# Shaping a minibinder to a phytanoyl-CoA dioxygenase family protein

The starting design is a 68-residue minibinder that lays two strands alongside the strands of its target, a phytanoyl-CoA dioxygenase family protein from Pseudomonadota. Two binder helices pack against the target between these pairings. Every binding outcome here comes from evaluating a predicted structure, so both structures and outcomes are computed rather than measured.

Target sequence: MHHCDFGNHTLTAPGDLACQRSVDFIAYITDVEDDLGALHYVTKPDSDRILGAGEVIAPEASQAKLKQKERSAAGPAGTLVAHSIDTFHRGTNLTRPEGRRYTMTFGYKAAGNDMIGYHAWQSSPHKPWERVLNHASPEQLACLGIPKPGSDYWTPRTLRLTQARWPGWDLSAWRTGLE

Starting design: MKDESKEKVQKVVDLAERLLANFDIEVINLNLSIDEIKEIVLEIPMRPNFRLIFSHFFRGDRFVKRRI

Modelled complex:
């Protein structure tokens, strides 16, 4: 299913400002062809047309339309995939019976963006993150790079996206901060 | 570093800045060598706007061994 990788960079959602964002890269050490699990992706103009501008979570009902517009990232060694963390892609299966597939991945955030994601915790999205998020106070969560209530990071968009990512997280403190 | 390699590195650094501002994805056959990839990794954070989050050198698939 098509998704965005912002979870590697934040526990909430991509921000509206460039100083609140991140970019990721994949460089091909070996050839990465379609039978070697090449990513398929949708450009942002196409995903905006399908989902609406600024969306980073694709519901199951939208997946068929996203797949209609997808492109393959297959390419020879020395190819670079470069993307912002709010662009849609999906993995594909390795179907070649034998071979080598090596890549180098690396990512950056804007200077001053203190948000951290799963990689800083050496963890995964499958952990009970909502239990941690609901247990900690806004001040404690700020130590994890989650902007405090009242920060200019929090907008109706970032609040809605964060709630959609974590349906069980009580965001009332941050929602009150907008008011 | 050769002039061609410097041009590749600068192209990727400029691309990183555009992607921070403009939200997209690009797939580009740049014929990058491993040394050029290493230089890109280190050159991007020379711009004051960037901070490295992670680097996973030589990620292999589970049915192939890592090489180099």
């Amino acid at each position: 299913m098509h998704h965005c990788d912002f979870g590697n960079h934040t526990l909430t959602a991509p921000g509206d400002l460039a100083c609140q964002r991140s970019v990721d890269f994949i460089a091909y050490i070996t050839d990465v062809e379609d039978d070697l699990g090449a990513l398929h992706y949708v450009t942002k103009p196409d995903s905006d047309r399908i989902l609406g501008a600024g969306e980073v979570i694709a519901p199951e009902a939208s997946q068929a339309k996203l797949k209609q517009k997808e492109r393959s990232a297959a390419g020879p060694a020395g190819t670079l995939v470069a993307h912002s963390i709010d662009t849609f892609h999906r993995g594909t299966n390795l179907t070649r019976p034998e071979g080598r597939r090596y890549t180098m991945t690396f990512g950056y955030k804007a200077a001053g963006n203190d948000m951290i994601g799963y990689h800083a915790w050496q963890s995964s999205p499958h952990k009970p993150w909502e239990r941690v998020l609901n247990h900690a106070s806004p001040e404690q969560l700020a130590c994890l790079g989650i902007p405090k209530p009242g920060s200019d990071y929090w907008t109706p968009r970032t609040l809605r996206l964060t709630q959609a990512r974590w349906p069980g997280w009580d965001l009332s403190a941050w929602r009150t901060g907008l008011e | 570093m050769k002039d061609e390699s410097k041009e590749k590195v600068q192209k990727v650094v400029d691309l990183a800045e555009r992607l921070l501002a403009n939200f997209d994805i690009e797939v580009i056959n740049l014929n990058l060598s491993i040394d050029e990839i290493k230089e890109i990794v280190l050159e991007i954070p020379m711009r004051p706007n960037f901070r490295l989050i992670f680097s996973h050198f030589f990620r292999g698939d589970r049915f192939v061994k890592r090489r180099i």

Each mutant is built on and compared with the template, the best design so far. Mutations are always in the binder, and target residues are marked as such.

## The helices and paired strands

Q: Leu19 touches target Ala82 and His83, Leu30 target Gly78 and Leu80, and Phe50 target Tyr108. What happens on changing leucine 19 to valine, leucine 30 to glutamate and phenylalanine 50 to valine?

A: Predicted binding is reduced. Val19 trades target His83 for Val23, and Val50 keeps its contact. Glu30 loses both the backbone hydrogen bond and the packing, perhaps because a charge suits this nonpolar spot poorly.

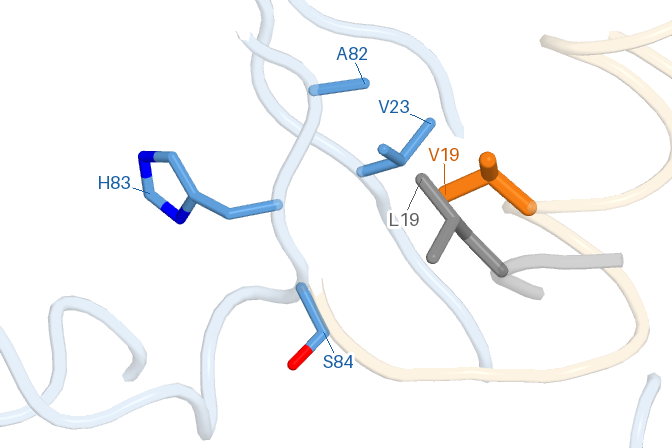
Leucine 19 to valine near target Val23, Ala82 and His83, with the old side chain gray, the new one orange and target residues blue. These views use one predicted model apiece and draw its polar contacts as dashes; some don't hold up in repeat predictions, and the text doesn't count them.

Q: Val12 rests on target Phe25 and Leu80, and Phe50 on target Tyr108. How do valine 12 to phenylalanine and phenylalanine 50 to leucine fare?

A: The mutant comes out behind in the prediction. Phe12 additionally reaches target Phe106, but Leu50 leaves target Tyr108. Lost aromatic packing may outweigh the gain.

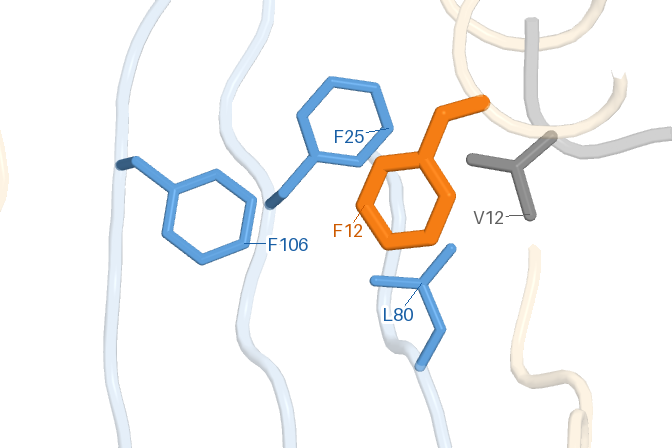
Valine 12 to phenylalanine, with target Phe25, Leu80 and Phe106.

Q: Val27 contacts target Tyr41, Ala73 and Val81, Phe57 contacts target Met104, and Val64 has no steady partner. What follows from valine 27 to threonine, phenylalanine 57 to methionine and valine 64 to aspartate?

A: It is predicted to bind worse. Met57 keeps its contact, but the more polar Thr27 loses target Tyr41, and Asp64 sits near the like-charged target Glu98. Either could contribute.

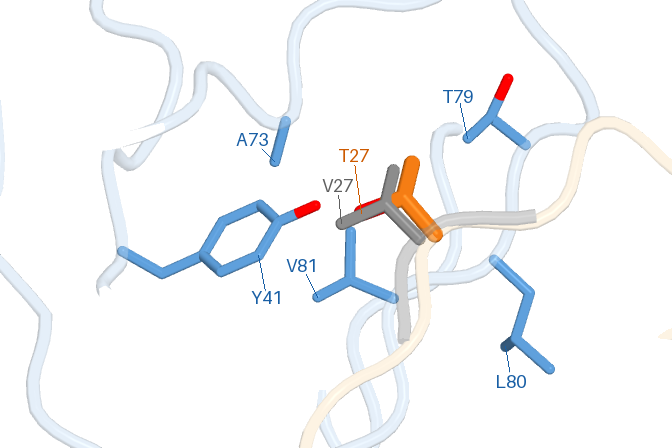
Valine 27 to threonine, with target Tyr41, Ala73 and Val81.

Q: Phe54 lies against target Asp24, Thr105, Phe106, Gly107 and His119. Phe58 touches target Ile29 and pairs with target Thr103. What about phenylalanine 54 to tyrosine and phenylalanine 58 to aspartate?

A: Predicted binding is improved, and this mutant becomes the template. Tyr54 keeps the ring contacts and adds a hydrogen bond to target Asp24, while Asp58 bonds to target Thr105. Neighboring Phe57 shifts onto target Ile29 and Tyr102. Supplying partners for polar target groups probably helps, though neither mutation is tested alone.

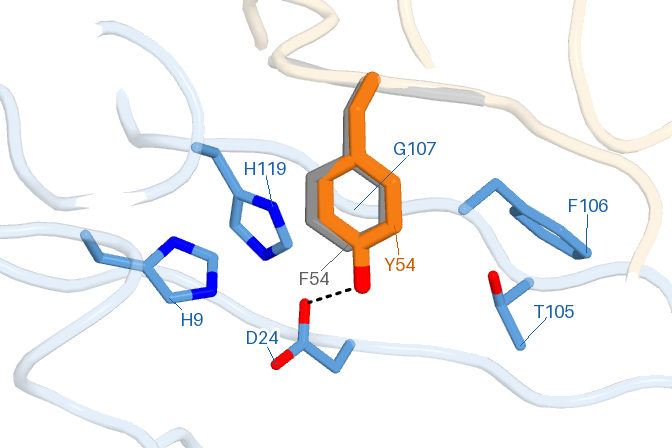
Phenylalanine 54 to tyrosine, with target Asp24, Thr105, Phe106 and His119.

Q: Ile25 nestles among target Tyr41, Val81, His83 and Thr87, Asn49 pairs with target Ala111, and Phe57 covers target Ile29 and Tyr102. What comes of isoleucine 25 to tyrosine, asparagine 49 to glutamine and phenylalanine 57 to aspartate?

A: Predicted binding is sharply reduced. Tyr25 gains target Phe88 and His89, and Gln49 keeps the pairing. Asp57, however, hardly meets the target, so exchanging a hydrophobic ring for a small charged group is a plausible cause.

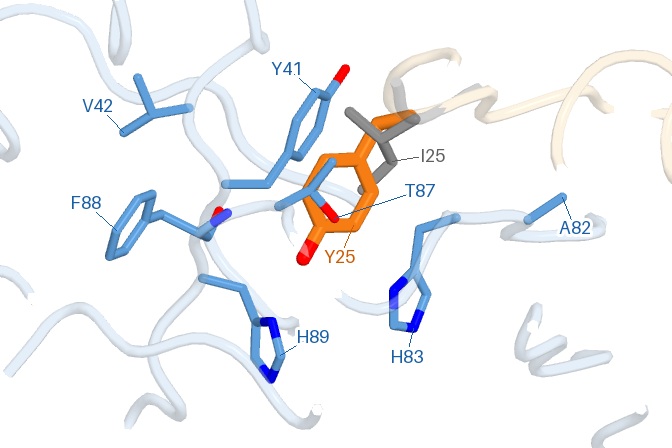
Isoleucine 25 to tyrosine, with target Tyr41, His83, Phe88 and His89.

Q: Leu30 bonds to the backbone of target Gly78 and touches target Leu80, while Leu52 meets target Tyr108. How does the template respond to leucine 30 to asparagine and leucine 52 to phenylalanine?

A: The pair is predicted to be deleterious, so the template stays. Phe52 keeps its contact, but Asn30 loses its hold just as glutamate did. Position 30 seems to need a nonpolar side chain.

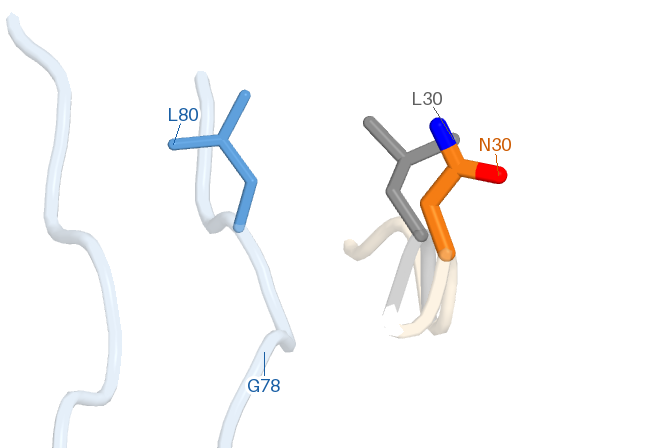
Leucine 30 to asparagine, with target Gly78 and Leu80.

## The first helix and its adjoining loop

Q: Leu19 touches target Ala82 and His83, Leu20 spans target Arg21 to Val23 and Ala110, and Glu26 pairs with target Ala82. What do leucine 19 to glutamate, leucine 20 to methionine and glutamate 26 to valine do?

A: This mutant comes out ahead in the prediction and is the new template. Glu19 keeps its packing and adds hydrogen bonds to target Ser84, Met20 extends to target Lys109, and Val26 preserves the pairing. Nearby, Asn22 now bonds to target Arg21 and Lys44. The polar network and valine's preference for strands may both help.

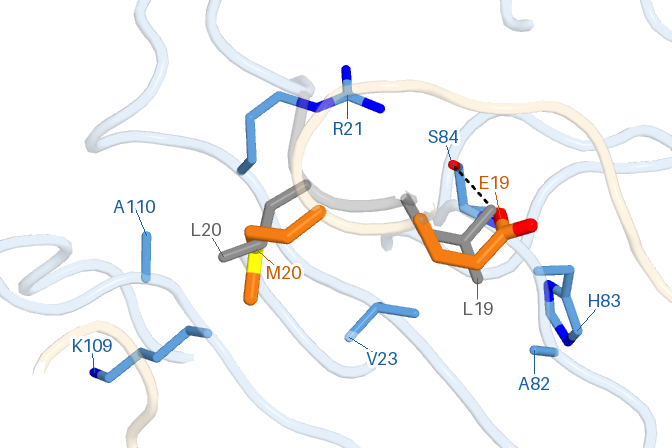
Leucine 19 to glutamate and leucine 20 to methionine, with target Arg21, Val23, Ser84 and Lys109.

Q: Met20 covers target Arg21 to Val23, Lys109 and Ala110, and Asp24 contacts target Thr43 and Lys44. What is the effect of methionine 20 to leucine and aspartate 24 to glycine?

A: Predicted binding is reduced. Leu20 moves toward target Ala82 and His83, Gly24 bonds to target Ser84 and Thr87, and Glu19 loses some packing. Glycine's flexibility may let this region settle less favorably.

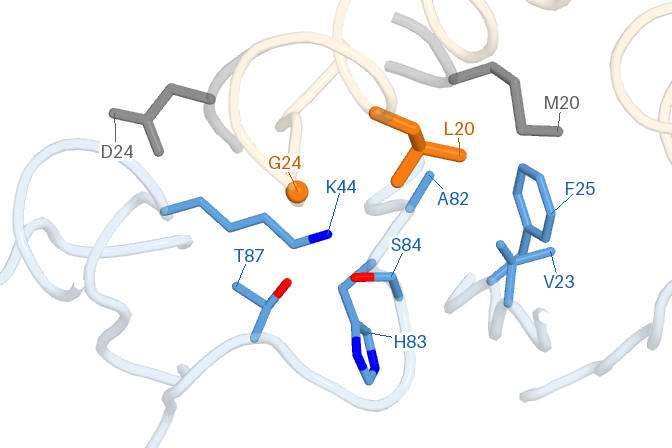
Methionine 20 to leucine and aspartate 24 to glycine near target Val23, Lys44 and Ser84, with the old binder overlaid on the new pose.

## The strand ends and loops

Q: Asn29 touches target Pro76. Arg62 bonds to the backbones of target Leu94, Arg96 and Gly99. How do asparagine 29 to methionine and arginine 62 to tryptophan compare?

A: The mutant falls far behind in the prediction. Met29 keeps its contact, and Trp62 packs more widely but loses the bond to target Leu94. Extra bulk may be a poor substitute for arginine's several hydrogen-bond donors.

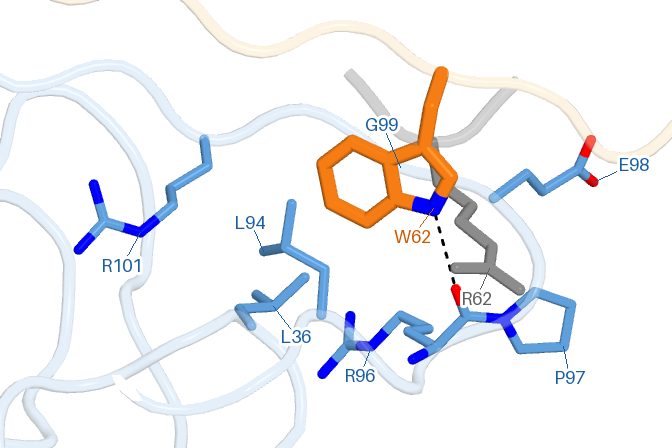
Arginine 62 to tryptophan, with target Leu36, Leu94, Arg96 and Gly99.

Q: Ile28 pairs with target Leu80, while Arg67 and Ile68 make no lasting contact. What happens with isoleucine 28 to valine, arginine 67 to valine and isoleucine 68 to tyrosine?

A: It is predicted to bind worse. The pairing persists and the tail stays free, so these contacts offer no explanation. Elsewhere, Glu19 loses part of its hold on target Ala82 and Ser84.

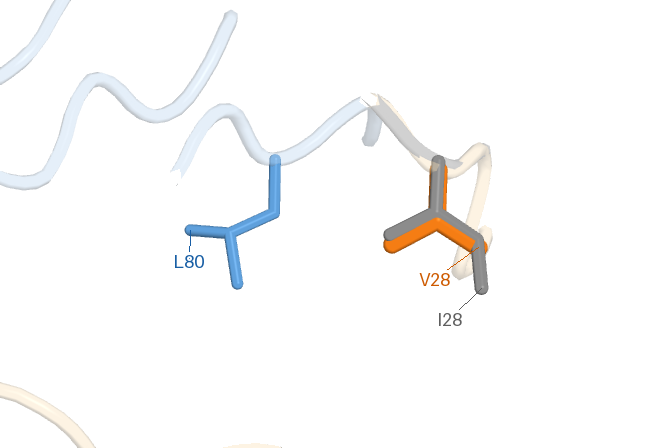
Isoleucine 28 to valine, beside target Leu80.

Q: Asn22 bonds to target Arg21 and Lys44, Asp24 to the target Lys44 backbone, and Val26 to the target Ala82 backbone. What about asparagine 22 to glutamate, aspartate 24 to glycine and valine 26 to glutamate?

A: The combination is predicted to be deleterious. Glu26 still pairs, but Glu22 has only a backbone bond to target Arg21, and Gly24 again turns to target Ser84 and Thr87. Losing these links to target Lys44 may matter.

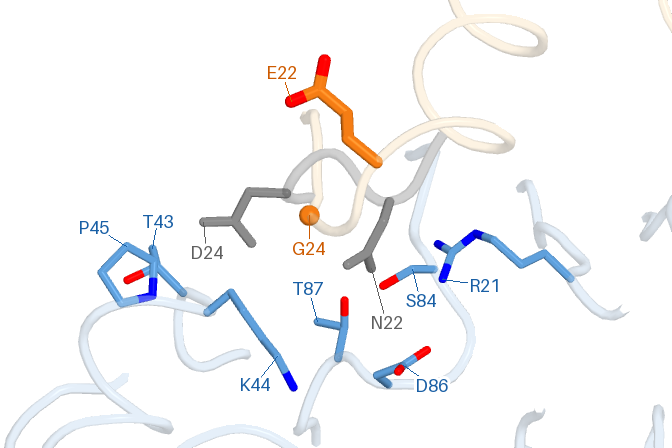
Asparagine 22 to glutamate and aspartate 24 to glycine, with target Arg21, Lys44, Ser84 and Thr87.

Q: Asn29 meets target Pro76, Val41 target Phe106 and Tyr108, and Phe63 target Glu98 and Gly99. What results from asparagine 29 to arginine, valine 41 to threonine and phenylalanine 63 to tyrosine?

A: Predicted binding is greatly reduced. Arg29 leaves target Pro76 for Ala74 and Thr79, Thr41 brings a hydroxyl to hydrophobic target Met104 and Phe106, and Tyr63 disengages. Asn22 also loses its bonds. Any of these could be responsible.

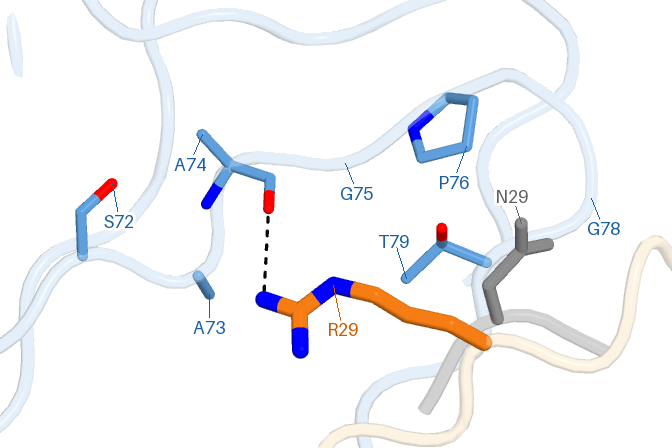
Asparagine 29 to arginine, with target Ala74, Pro76 and Thr79.

## Around the hydrophobic face

Q: Ile44 touches target Phe25 and Tyr108, Tyr54 bonds to target Asp24 and packs from Thr105 to Gly107 and against His119, and Arg66 is free. How do isoleucine 44 to methionine, tyrosine 54 to methionine and arginine 66 to glutamate fare?

A: The mutant comes out behind in the prediction. Met44 loses target Phe25, and Glu66 remains free. Met54 keeps only target Phe106 and the backbone pairing, suggesting that the ring and hydroxyl are useful here.

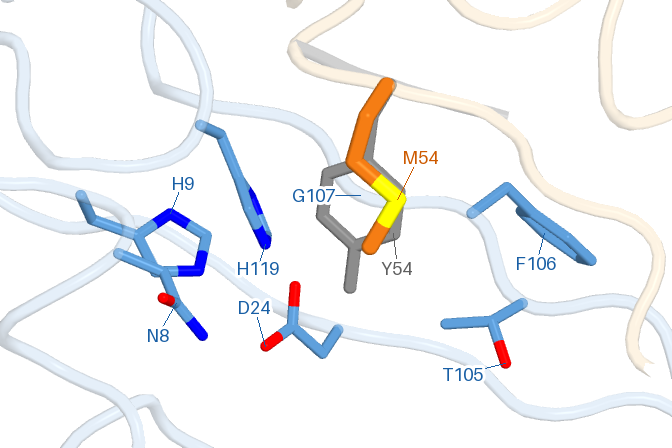
Tyrosine 54 to methionine, with target Asp24, Phe106 and His119.

Q: Ile34 rests on target Ile29, and Arg62 bonds to the target loop at Leu94, Arg96 and Gly99. What follows from isoleucine 34 to glutamate and arginine 62 to leucine?

A: It is predicted to bind much worse. Glu34 places a charge against target Ile29. Leu62 still packs on the loop, but its side chain cannot bond to target Leu94 or Arg96. Both changes are plausible costs.

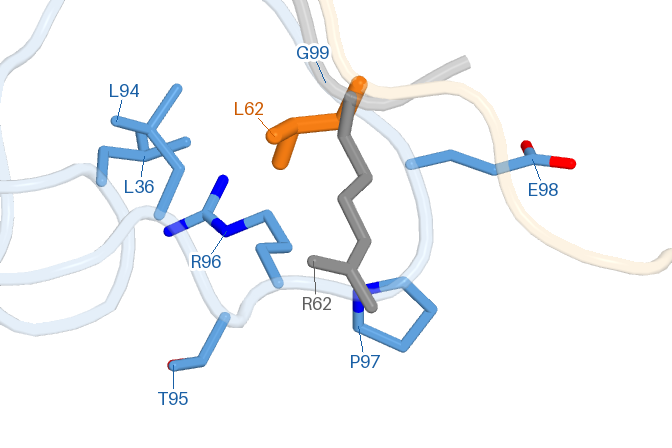
Arginine 62 to leucine, with target Leu94, Arg96, Glu98 and Gly99.

Q: Ala16 touches target Phe25, Phe23 grazes target Lys44 and Ser84, and Ile25 sits among target Tyr41, Val81, His83 and Thr87. What do alanine 16 to leucine, phenylalanine 23 to valine and isoleucine 25 to glutamate do?

A: The set is predicted to be strongly deleterious. Leu16 gains target Val23 and Tyr108, and Val23 of the binder remains marginal. Glu25 nearly loses contact, probably because a carboxylate suits this largely nonpolar site poorly.

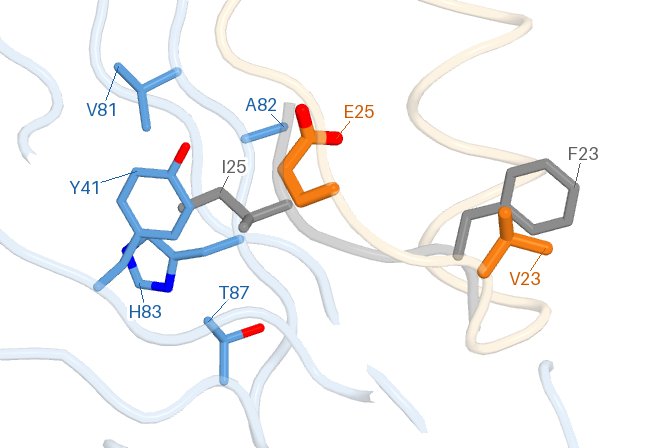
Phenylalanine 23 to valine and isoleucine 25 to glutamate, with target Tyr41, Val81, His83 and Thr87.

## What this target wants

The best design carries Glu19, Met20, Val26, Tyr54 and Asp58. It is predicted to bind far better than the starting design, and its modelled interface is confident.

Final design: MKDESKEKVQKVVDLAEREMANFDIVVINLNLSIDEIKEIVLEIPMRPNFRLIYSHFDRGDRFVKRRI

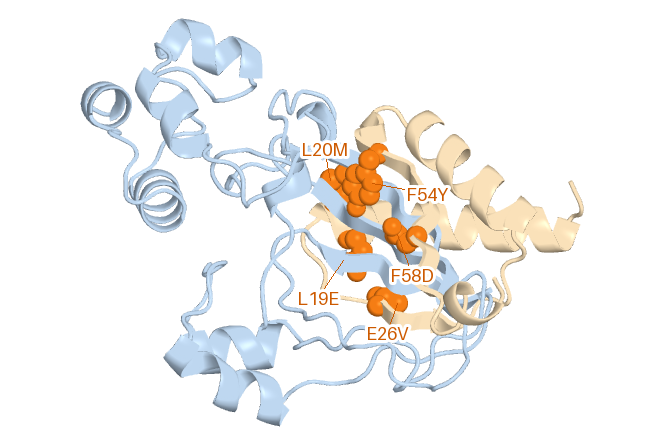
The final complex, with the target pale blue, the binder pale orange and side chains that differ from the start as orange spheres.

Because mutations come in groups, preferences at single positions are inferences. The predictions favor backbone pairing along both target edges, from Gly78 to Ala82 and from Gly99 to Ala111, backed by hydrophobic side chains. In the binder, that means Ile25, Val27 and Leu30 along the first edge, Ile34 and Phe57 against target Ile29, and Val41, Ile44 and Phe50 over target Phe106 and Tyr108.

They also favor polar groups with specific partners: Glu19 for target Ser84, Asn22 and Asp24 for target Lys44, Tyr54 for target Asp24, and Arg62 for the backbone of target Leu94 and Arg96. They disfavor polar or charged side chains at binder positions 30, 34 and 57, a charge at 25, glycine at 24, and hydrophobic replacements for Arg62, even ones that touch more of the target.